# Side chains at a nanobody's interface with an adenylyltransferase

An aspartate near the start of the target chain offers a binder two things to hold: a strand backbone and a negative charge. The target is nicotinamide-nucleotide adenylyltransferase from Dikarya, and the binder is a nanobody. All structures here are modelled, and all effects on binding are predicted from those models rather than measured.

Target sequence: MATDMLTLSEYEFPTARLRRRIESSDRTPLVLIACGSFSPITFLHLRMFEMAADYARFNTSFEVVGAYLSCVGDAYKKTGLVKAEHRINMCQLAIAQSSWISVDPWEALHSQYLETAKVLDHFSEEINGVLGGVETPVGKKQCRIALLAGADLIQTMSTPGVWAQSDIDYILRNFGAFIVERTGTDIDEALSTLLPWKDNIWVIQQLVQNDISSTKIRLFRRRDMSIRYLVPEPVVGYIEEHGLYDEDGAASANSTPSNGSTKGKGKA

Starting nanobody: QLQLVESGGGLVQAGGSMRLSCAASRNIETYEVGWHRQAPGKQRELVAKIIFVSRYYADSVKGRFTISRDNTKNTVYLQMNSLKVEDTAVYYCAAYNIQTGETYWGQGTQVTVSS

Folding the sequences together gives this model.
């Protein structure tokens, strides 16, 4: 069987798991956006959504009405990244049992790299522009669109040269971020450089520490070690079926960081 | 219960085109949806399927058939071009719910390709 990926002309914004109404007249509807490679998605990624929803319910005036996974496209320069088609499909398998988390392929359907700000603008336009927000007892309200990420996002934002300052300002001022902390003290230094936006950064401490990462999953696969119970079972099946990540490190090492000359044109 | 209704079949000349439709009774965005066909005296075979962002085709139809969907209409389509006499079959729509493991089938629609 040959495989063929959907195109942008066939794209439809996924709404089946987005709540269109809340019963509160004074809470703000919230949609969480996790942008990443997801090569592959892990239980920690899924847990982050649950932790953020719990945090929002108990510590903010937000009411979560939905969440989205947005995979980076194939133009993104990261070693060991399998095709976006596979990463999207694994994400879809991973959230099959969720009533509120969706996968949006829009970002990955572009042939060029898209900045996180552009991706967030897309969600804002679809949810607040096209759909008009969420119904409440007092009429439709605009949804807050916020990033959901691990502490590494904030650390990259605080690192000189990684992000344009205008992008940091745009993202944190207009959207904000829910950040799941992996260690209790390593985020404080990064946050000290982001003080102008502190009221739009929500830091979530993990009550049950979870150290699963996609890098570790890929390592286990290369070493022929089991990944069961580190990622959802259907994702294990998908990885095995397609032979993903099972090449030894020699094959990955032969893949130089500057190899952008494949089918398609530029490398970002 | 998910219900599937196929339409669009009929008689067509070899080299012609036809589009089949599979209308679902509810949203099928998260289902694996496929077209199968059964020619007289043959076993039913997968022709094409769509799951998430991926499309799969049997080698015998690759390049001639295109599967697509419109989630706003809960409908999956099979565009069949460059039809051959050997494409003559009853075409069935099937939807697989990955959460429950259940498969739902339509009643089928006859496609007859005449030379």
């Amino acid at each position: 069987m040959a495989t063929d990926m959907l195109t942008l002309s066939e794209y439809e914004f996924p709404t089946a798991r987005l709540r269109r109404r809340i019963e509160s007249s004074d809470r703000t509807p919230l949609v969480l956006i996790a942008c990443g490679s997801f090569s592959p998605i892990t239980f920690l990624h899924l847990r982050m959504f649950e932790m953020a929803a719990d945090y929002a319910r108990f510590n903010t005036s937000f009411e979560v009405v939905g969440a989205y996974l947005s995979c980076v496209g194939d133009a993104y320069k990261k070693t060991g990244l399998v095709k976006a088609e596979h990463r999207i499909n694994m994400c879809q398998l991973a959230i099959a049992q969720s009533s509120w988390i969706s996968v949006d392929p829009w970002e990955a359907l572009h042939s060029q790299y898209l900045e996180t700000a552009k991706v967030l603008d897309h969600f804002s336009e679809e949810i607040n522009g096209v759909l008009g927000g969420v119904e409440t007892p007092v009429g439709k309200k605009q949804c807050r669109i916020a990033l959901l990420a691990g502490a590494d996002l904030i650390q990259t934002m605080s690192t000189p040269g990684v992000w344009a300052q205008s992008d940091i300002d745009y993202i944190l001022r207009n959207f904000g971020a829910f950040i799941v902390e992996r260690t209790g003290t390593d985020i404080d230094e990064a946050l000290s450089t982001l003080l102008p936006w502190k009221d739009n950064i929500w830091v979530i401490q993990q009550l049950v520490q979870n150290d699963i990462s996609s890098t570790k999953i890929r390592l286990f696969r290369r070493r022929d070690m089991s990944i069961r119970y580190l990622v959802p079972e259907p994702v294990v099946g998908y990885i095995e079926e397609h032979g993903l990540y099972d090449e030894d490190g020699a094959a990955s090492a032969n893949s130089t960081p500057s190899n952008g000359s494949t089918k398609g044109k530029g490398k970002a | 219960q998910l219900q599937l209704v196929e339409s669009g079949g009929g008689l067509v000349q070899a080299g012609g085109s036809m589009r089949l439709s599979c209308a679902a009774s509810r949203n099928i965005e998260t289902y694996e949806v496929g077209w199968h066909r059964q020619a007289p005296g043959k076993q039913r075979e997968l022709v094409a399927k769509i799951i998430f962002v991926s499309r799969y085709y049997a080698d015998s139809v690759k390049g001639r058939f295109t599967i697509s969907r419109d989630n706003t209409k809960n409908t999956v389509y099979l565009q069949m071009n460059s039809l051959k006499v050997e494409d003559t079959a009853v075409y069935y729509c099937a939807a697989y719910n990955i959460q429950t493991g259940e498969t739902y089938w339509g009643q089928g629609t006859q496609v007859t390709v005449s030379s």

Numbering runs sequentially along each chain and follows no antibody scheme. Every change is made in the nanobody, and each candidate is built on and compared with the current lead, initially the starting design.

## CDR3 and CDR2 against the target helices

What does p.Gln99Thr do in CDR3? The ranking stays about the same, so the starting design remains the current lead. Gln99 rests against target Ala96 and Gln97, whereas the shorter threonine only grazes target Pro234. The glutamine's contacts seem to contribute little in this setting.

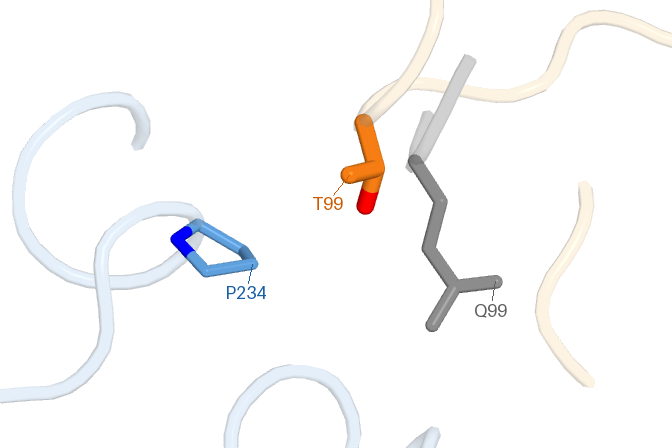
The p.Gln99Thr change is shown near target Pro234, with the old binder laid onto the new pose, the old side chain gray, the new one orange and target residues blue. Each close-up shows one of several predicted models, with close polar atoms joined by dashes; the discussion ignores those that don't recur across predictions.

Does p.Val53Ile in CDR2 make a difference? Predicted affinity is essentially unchanged, and valine stays. Both residues nestle among target Met5, Leu6, Glu85, Ile88 and Pro105 and form a backbone hydrogen bond with Leu6. The extra carbon fits but finds no new partner.

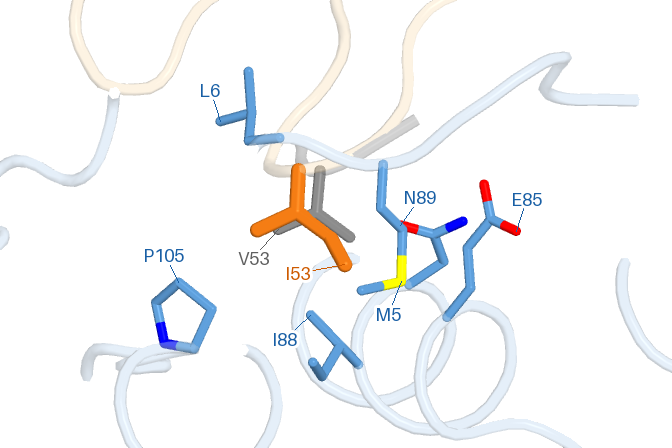
The p.Val53Ile change is shown among target Met5, Leu6, Glu85, Ile88 and Pro105.

## The CDR1 and CDR3 side

How does p.Thr30Met in CDR1 fare? It ranks higher and becomes the current lead. Threonine only brushes target Arg17, while the longer, nonpolar methionine lies against target Ala96. Neighbouring binder Glu29 also gains a salt bridge to Arg17, so the benefit may come from packing, charge pairing or both.

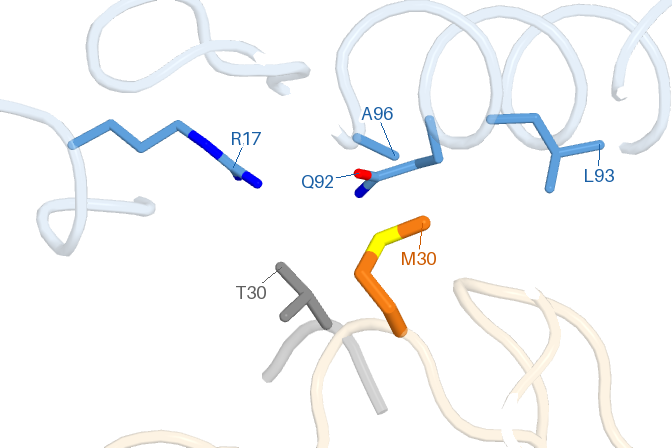
The p.Thr30Met change is shown with target Arg17, Gln92, Leu93 and Ala96.

With Met30 in place, what follows from p.Gln99Ser? Predicted affinity falls, and glutamine is kept. Its packing against target Ala96 gives way to faint contact with Ala96 and Gln97, and binder Glu29 loses its salt bridge to target Arg17. That indirect loss may matter more than side-chain length, since threonine is tolerated here in the starting design.

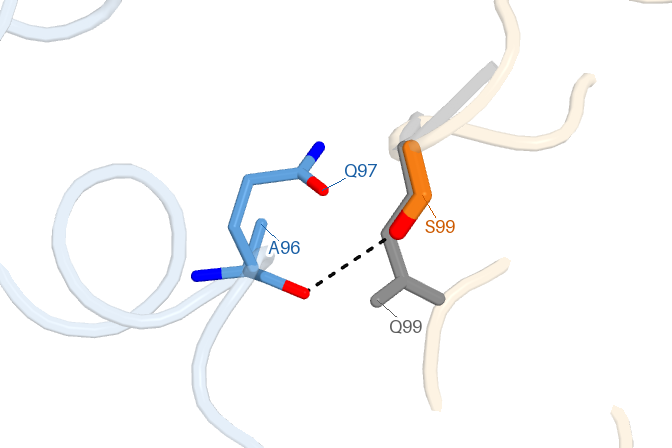
The p.Gln99Ser change is shown near target Ala96 and Gln97, with the old binder laid onto the new pose.

Where does p.Ile98Phe place the design? It ranks far higher and is carried forward. Isoleucine scarcely reaches target Leu93, but phenylalanine settles against Leu93, Pro234, Gly237, Tyr238 and Glu241. Having no side chain, Gly237 plausibly leaves room on the helix for a flat ring.

Binder Ile51 also gains contact with target Asn89, Leu93 and Tyr238. These gains apparently outweigh the contacts lost between binder Ser54 and target Glu85, and between binder Arg55 and target Leu6.

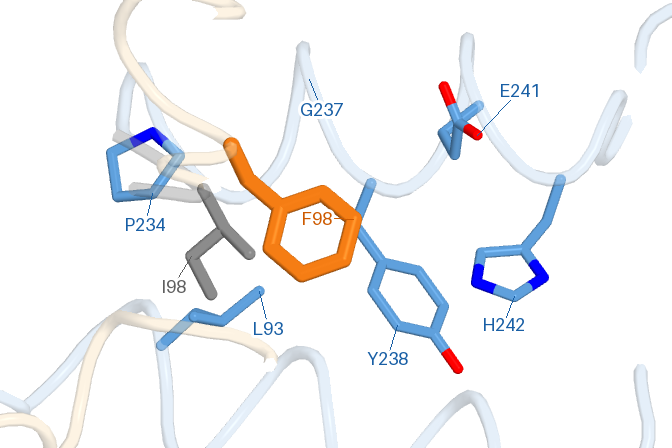
The p.Ile98Phe change is shown with target Leu93, Pro234, Gly237, Tyr238 and Glu241, with the old binder laid onto the new pose.

## Polar contacts of CDR2 and the edge of CDR3

What is the effect of p.Arg55Leu? The candidate ranks lower, so arginine stays. Arg55 forms salt bridges with target Asp4 and Glu10 and hydrogen bonds to the backbone of Asp4 and Met5. Leucine keeps the backbone pairing with Asp4 and touches target Leu6, but it cannot complement the acidic residues, which probably explains the drop. Binder Val53 and Tyr56 also lose some packing.

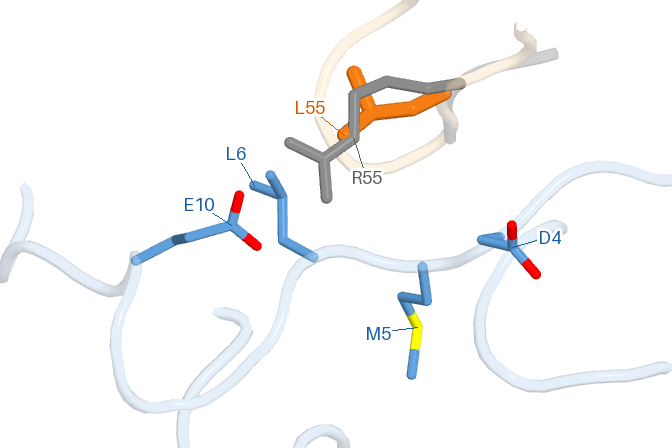
The p.Arg55Leu change is shown beside target Asp4, Met5, Leu6 and Glu10.

How does the pair p.Ser54Thr/p.Gln99Ala compare? Predicted affinity rises, and both changes enter the current lead. Thr54 keeps serine's hydrogen bond to target Asn89. Ala99 lies against target Glu233 and Pro234, as Gln99 does by this stage. Binder Phe52 gains contact with target Pro105, but the contacts otherwise explain little, and neither change can be credited alone.

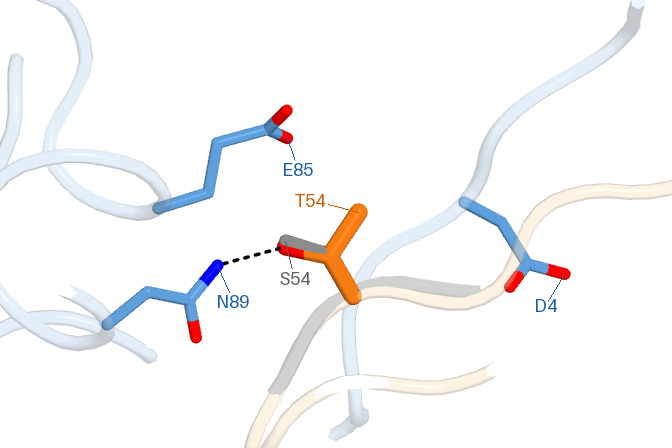
The p.Ser54Thr change is shown with target Asp4, Glu85 and Asn89.

## Aromatic rings on the helical surface

What happens with p.Phe98Leu? Predicted affinity falls sharply, and phenylalanine is retained. Leucine gives up the ring's contacts along the target helix from Pro234 to Glu241 and only skims Leu93. The pose shifts: binder Phe52 gains target Leu93 and binder Thr54 gains target Glu85, but the nanobody loses its Glu29 salt bridge and some Ile51 packing. As with isoleucine, being nonpolar does not appear to be enough.

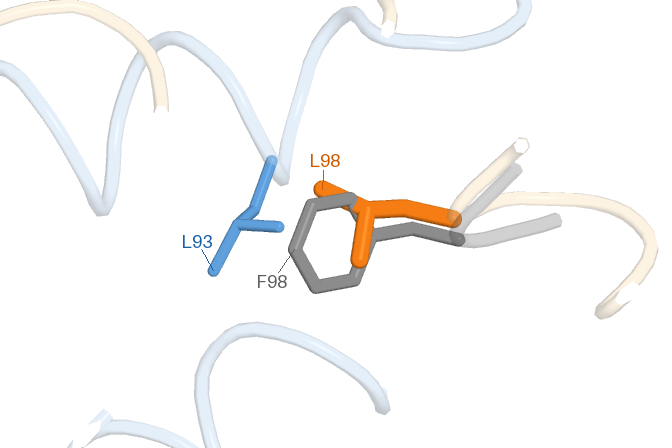
The p.Phe98Leu change is shown near target Leu93, with the old binder laid onto the new pose.

How does the design respond to p.Phe52Thr? It ranks lower, leaving the current lead in place. Phe52 spans target Ile88, Asn89, Gln92, Val103 and Pro105, while threonine reaches only Asn89 and Gln92. The missing partners are all nonpolar, suggesting that the ring's value lies in covering them. Binder Leu46 also loses touch with target Met1.

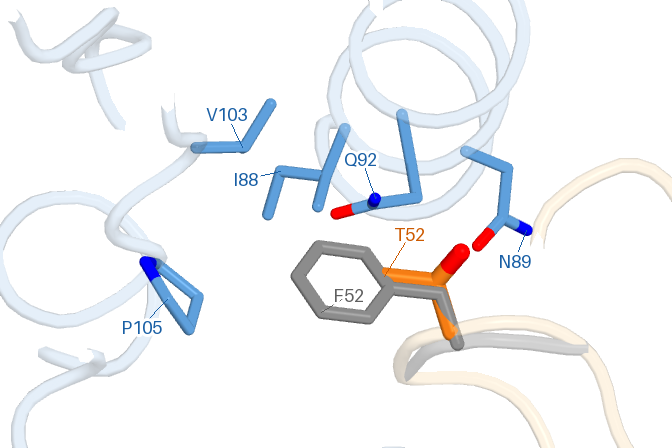
The p.Phe52Thr change is shown among target Ile88, Asn89, Gln92, Val103 and Pro105.

What does p.Phe98Trp bring? This candidate ranks far lower and is set aside. Tryptophan keeps all of phenylalanine's partners and adds target His242, while binder Met30 regains contact with target Ala96. The contacts do not explain the result, though the larger ring may fit with strain or bury its polar NH unfavourably.

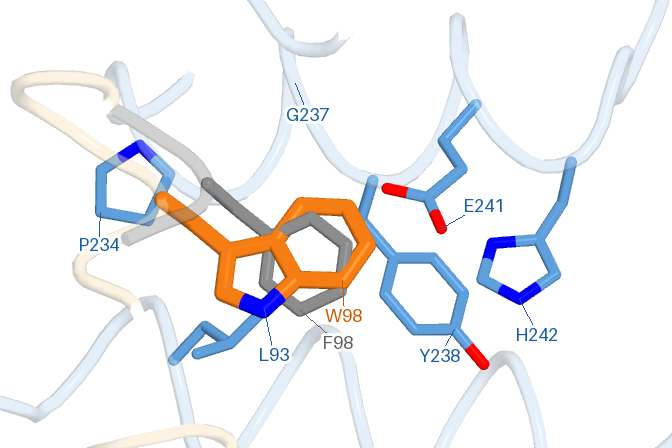
The p.Phe98Trp change is shown against target Leu93, Pro234, Gly237, Tyr238, Glu241 and His242.

## CDR2 and the target's N-terminal strand

Does p.Tyr56Asn move the ranking? It stays about level, and tyrosine remains. Tyr56 leans on target Met1 and Thr3. Asparagine lets go of Met1 but keeps Thr3 and adds a hydrogen bond to it, which may offset the lost packing.

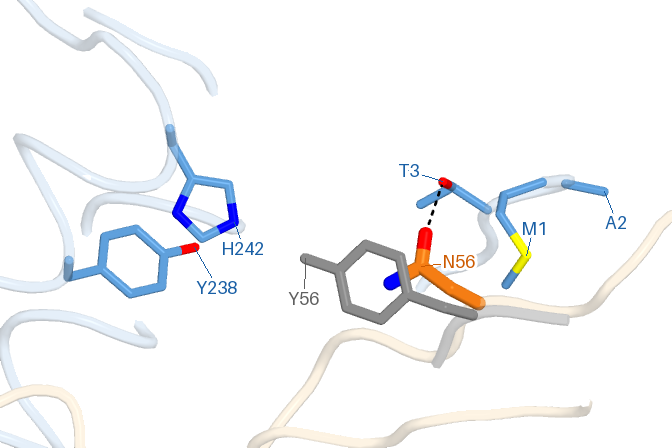
The p.Tyr56Asn change is shown with target Met1, Ala2, Thr3, Tyr238 and His242.

What comes of p.Lys49Asn/p.Tyr57Gly? Predicted affinity falls steeply, and neither change is kept. Binder position 49 has no stable target contact with either residue, and Gly57 preserves tyrosine's backbone hydrogen bond to target Ala2. Nearby, binder Val53 loses target Glu85, and binder Arg55 loses its hydrogen bond to target Met5. Less structural support for CDR2 is a possible cause, but either change could be responsible.

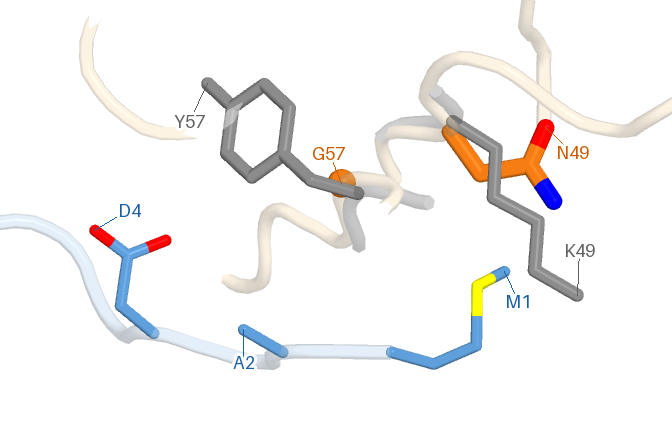
The p.Lys49Asn/p.Tyr57Gly changes are shown with target Met1, Ala2 and Asp4.

Where does p.Phe52Glu/p.Tyr57Val land? It ranks far lower, so the current lead stands. Of the ring's partners, Glu52 retains only target Gln92, and Val57 lacks the backbone bond to target Ala2. Binder Leu46, Val53 and Arg55 lose packing along the target's N terminus, although binder Thr54 picks up Thr3. A charge beside nonpolar surface and looser strand pairing could both contribute.

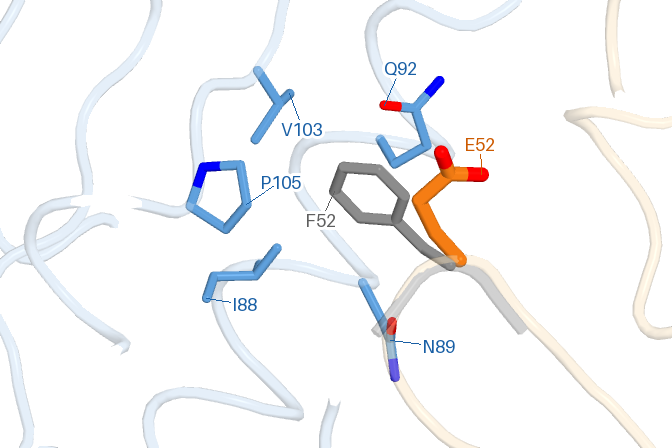
The p.Phe52Glu change is shown among target Ile88, Asn89, Gln92, Val103 and Pro105.

## CDR1 and CDR3 together

What is the result of p.Glu29Asn/p.Phe98Glu? The pair ranks far lower and is not adopted. It removes both the charge that pairs with target Arg17 and the ring that sits against target Leu93 and Tyr238. No reliable pose emerges, so the new contacts are unknown. Losing the ring is a plausible cause given the leucine result, but the two effects cannot be separated.

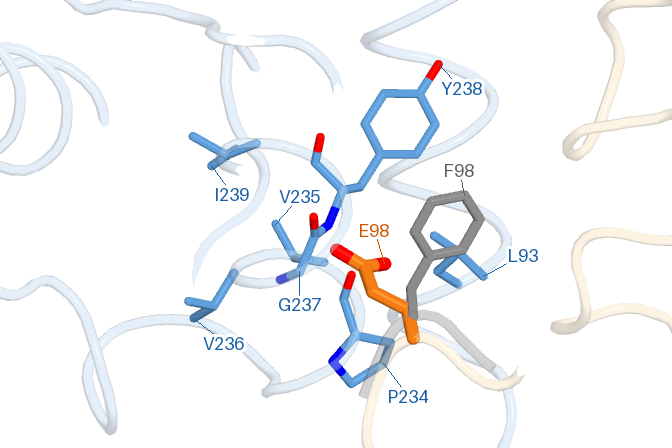
The p.Phe98Glu change is shown near target Leu93, Pro234, Gray237 and Tyr238, with the candidate laid onto the earlier design's pose.

## The whole interface

The best design overall carries p.Thr30Met/p.Ser54Thr/p.Ile98Phe/p.Gln99Ala. It ranks far higher than the start, and its interface is predicted with confidence.

Final nanobody: QLQLVESGGGLVQAGGSMRLSCAASRNIEMYEVGWHRQAPGKQRELVAKIIFVTRYYADSVKGRFTISRDNTKNTVYLQMNSLKVEDTAVYYCAAYNFATGETYWGQGTQVTVSS

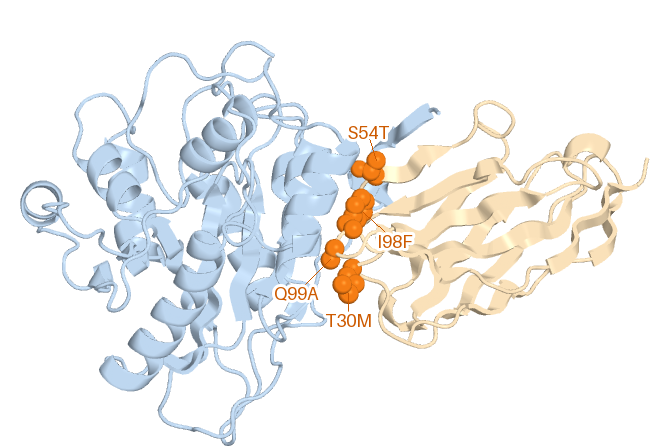
The final complex is shown with the target pale blue, the binder pale orange and the side chains that differ from the start as orange spheres.

The predictions favor phenylalanine at binder position 98, against target Leu93 and the helix bearing Gly237 and Tyr238. Isoleucine, leucine and tryptophan all rank far lower there. They also favor a broad nonpolar side chain such as phenylalanine at binder position 52, and arginine at 55 facing target Asp4 and Glu10.

Around these, the preferred binder pairs the backbones of residues 53, 55 and 57 with the target's N-terminal segment and keeps Glu29 beside target Arg17. Thr54 and Ala99 are favored as a pair, and Met30 helps when introduced, although it has no steady contact in the final model. Position 53 accepts valine or isoleucine, and 56 accepts tyrosine or asparagine.

The predictions argue against shrinking either interface phenylalanine, enlarging the one at 98 or removing the charge at 55. They also disfavor the combinations that put glutamate in place of either ring or replace Tyr57.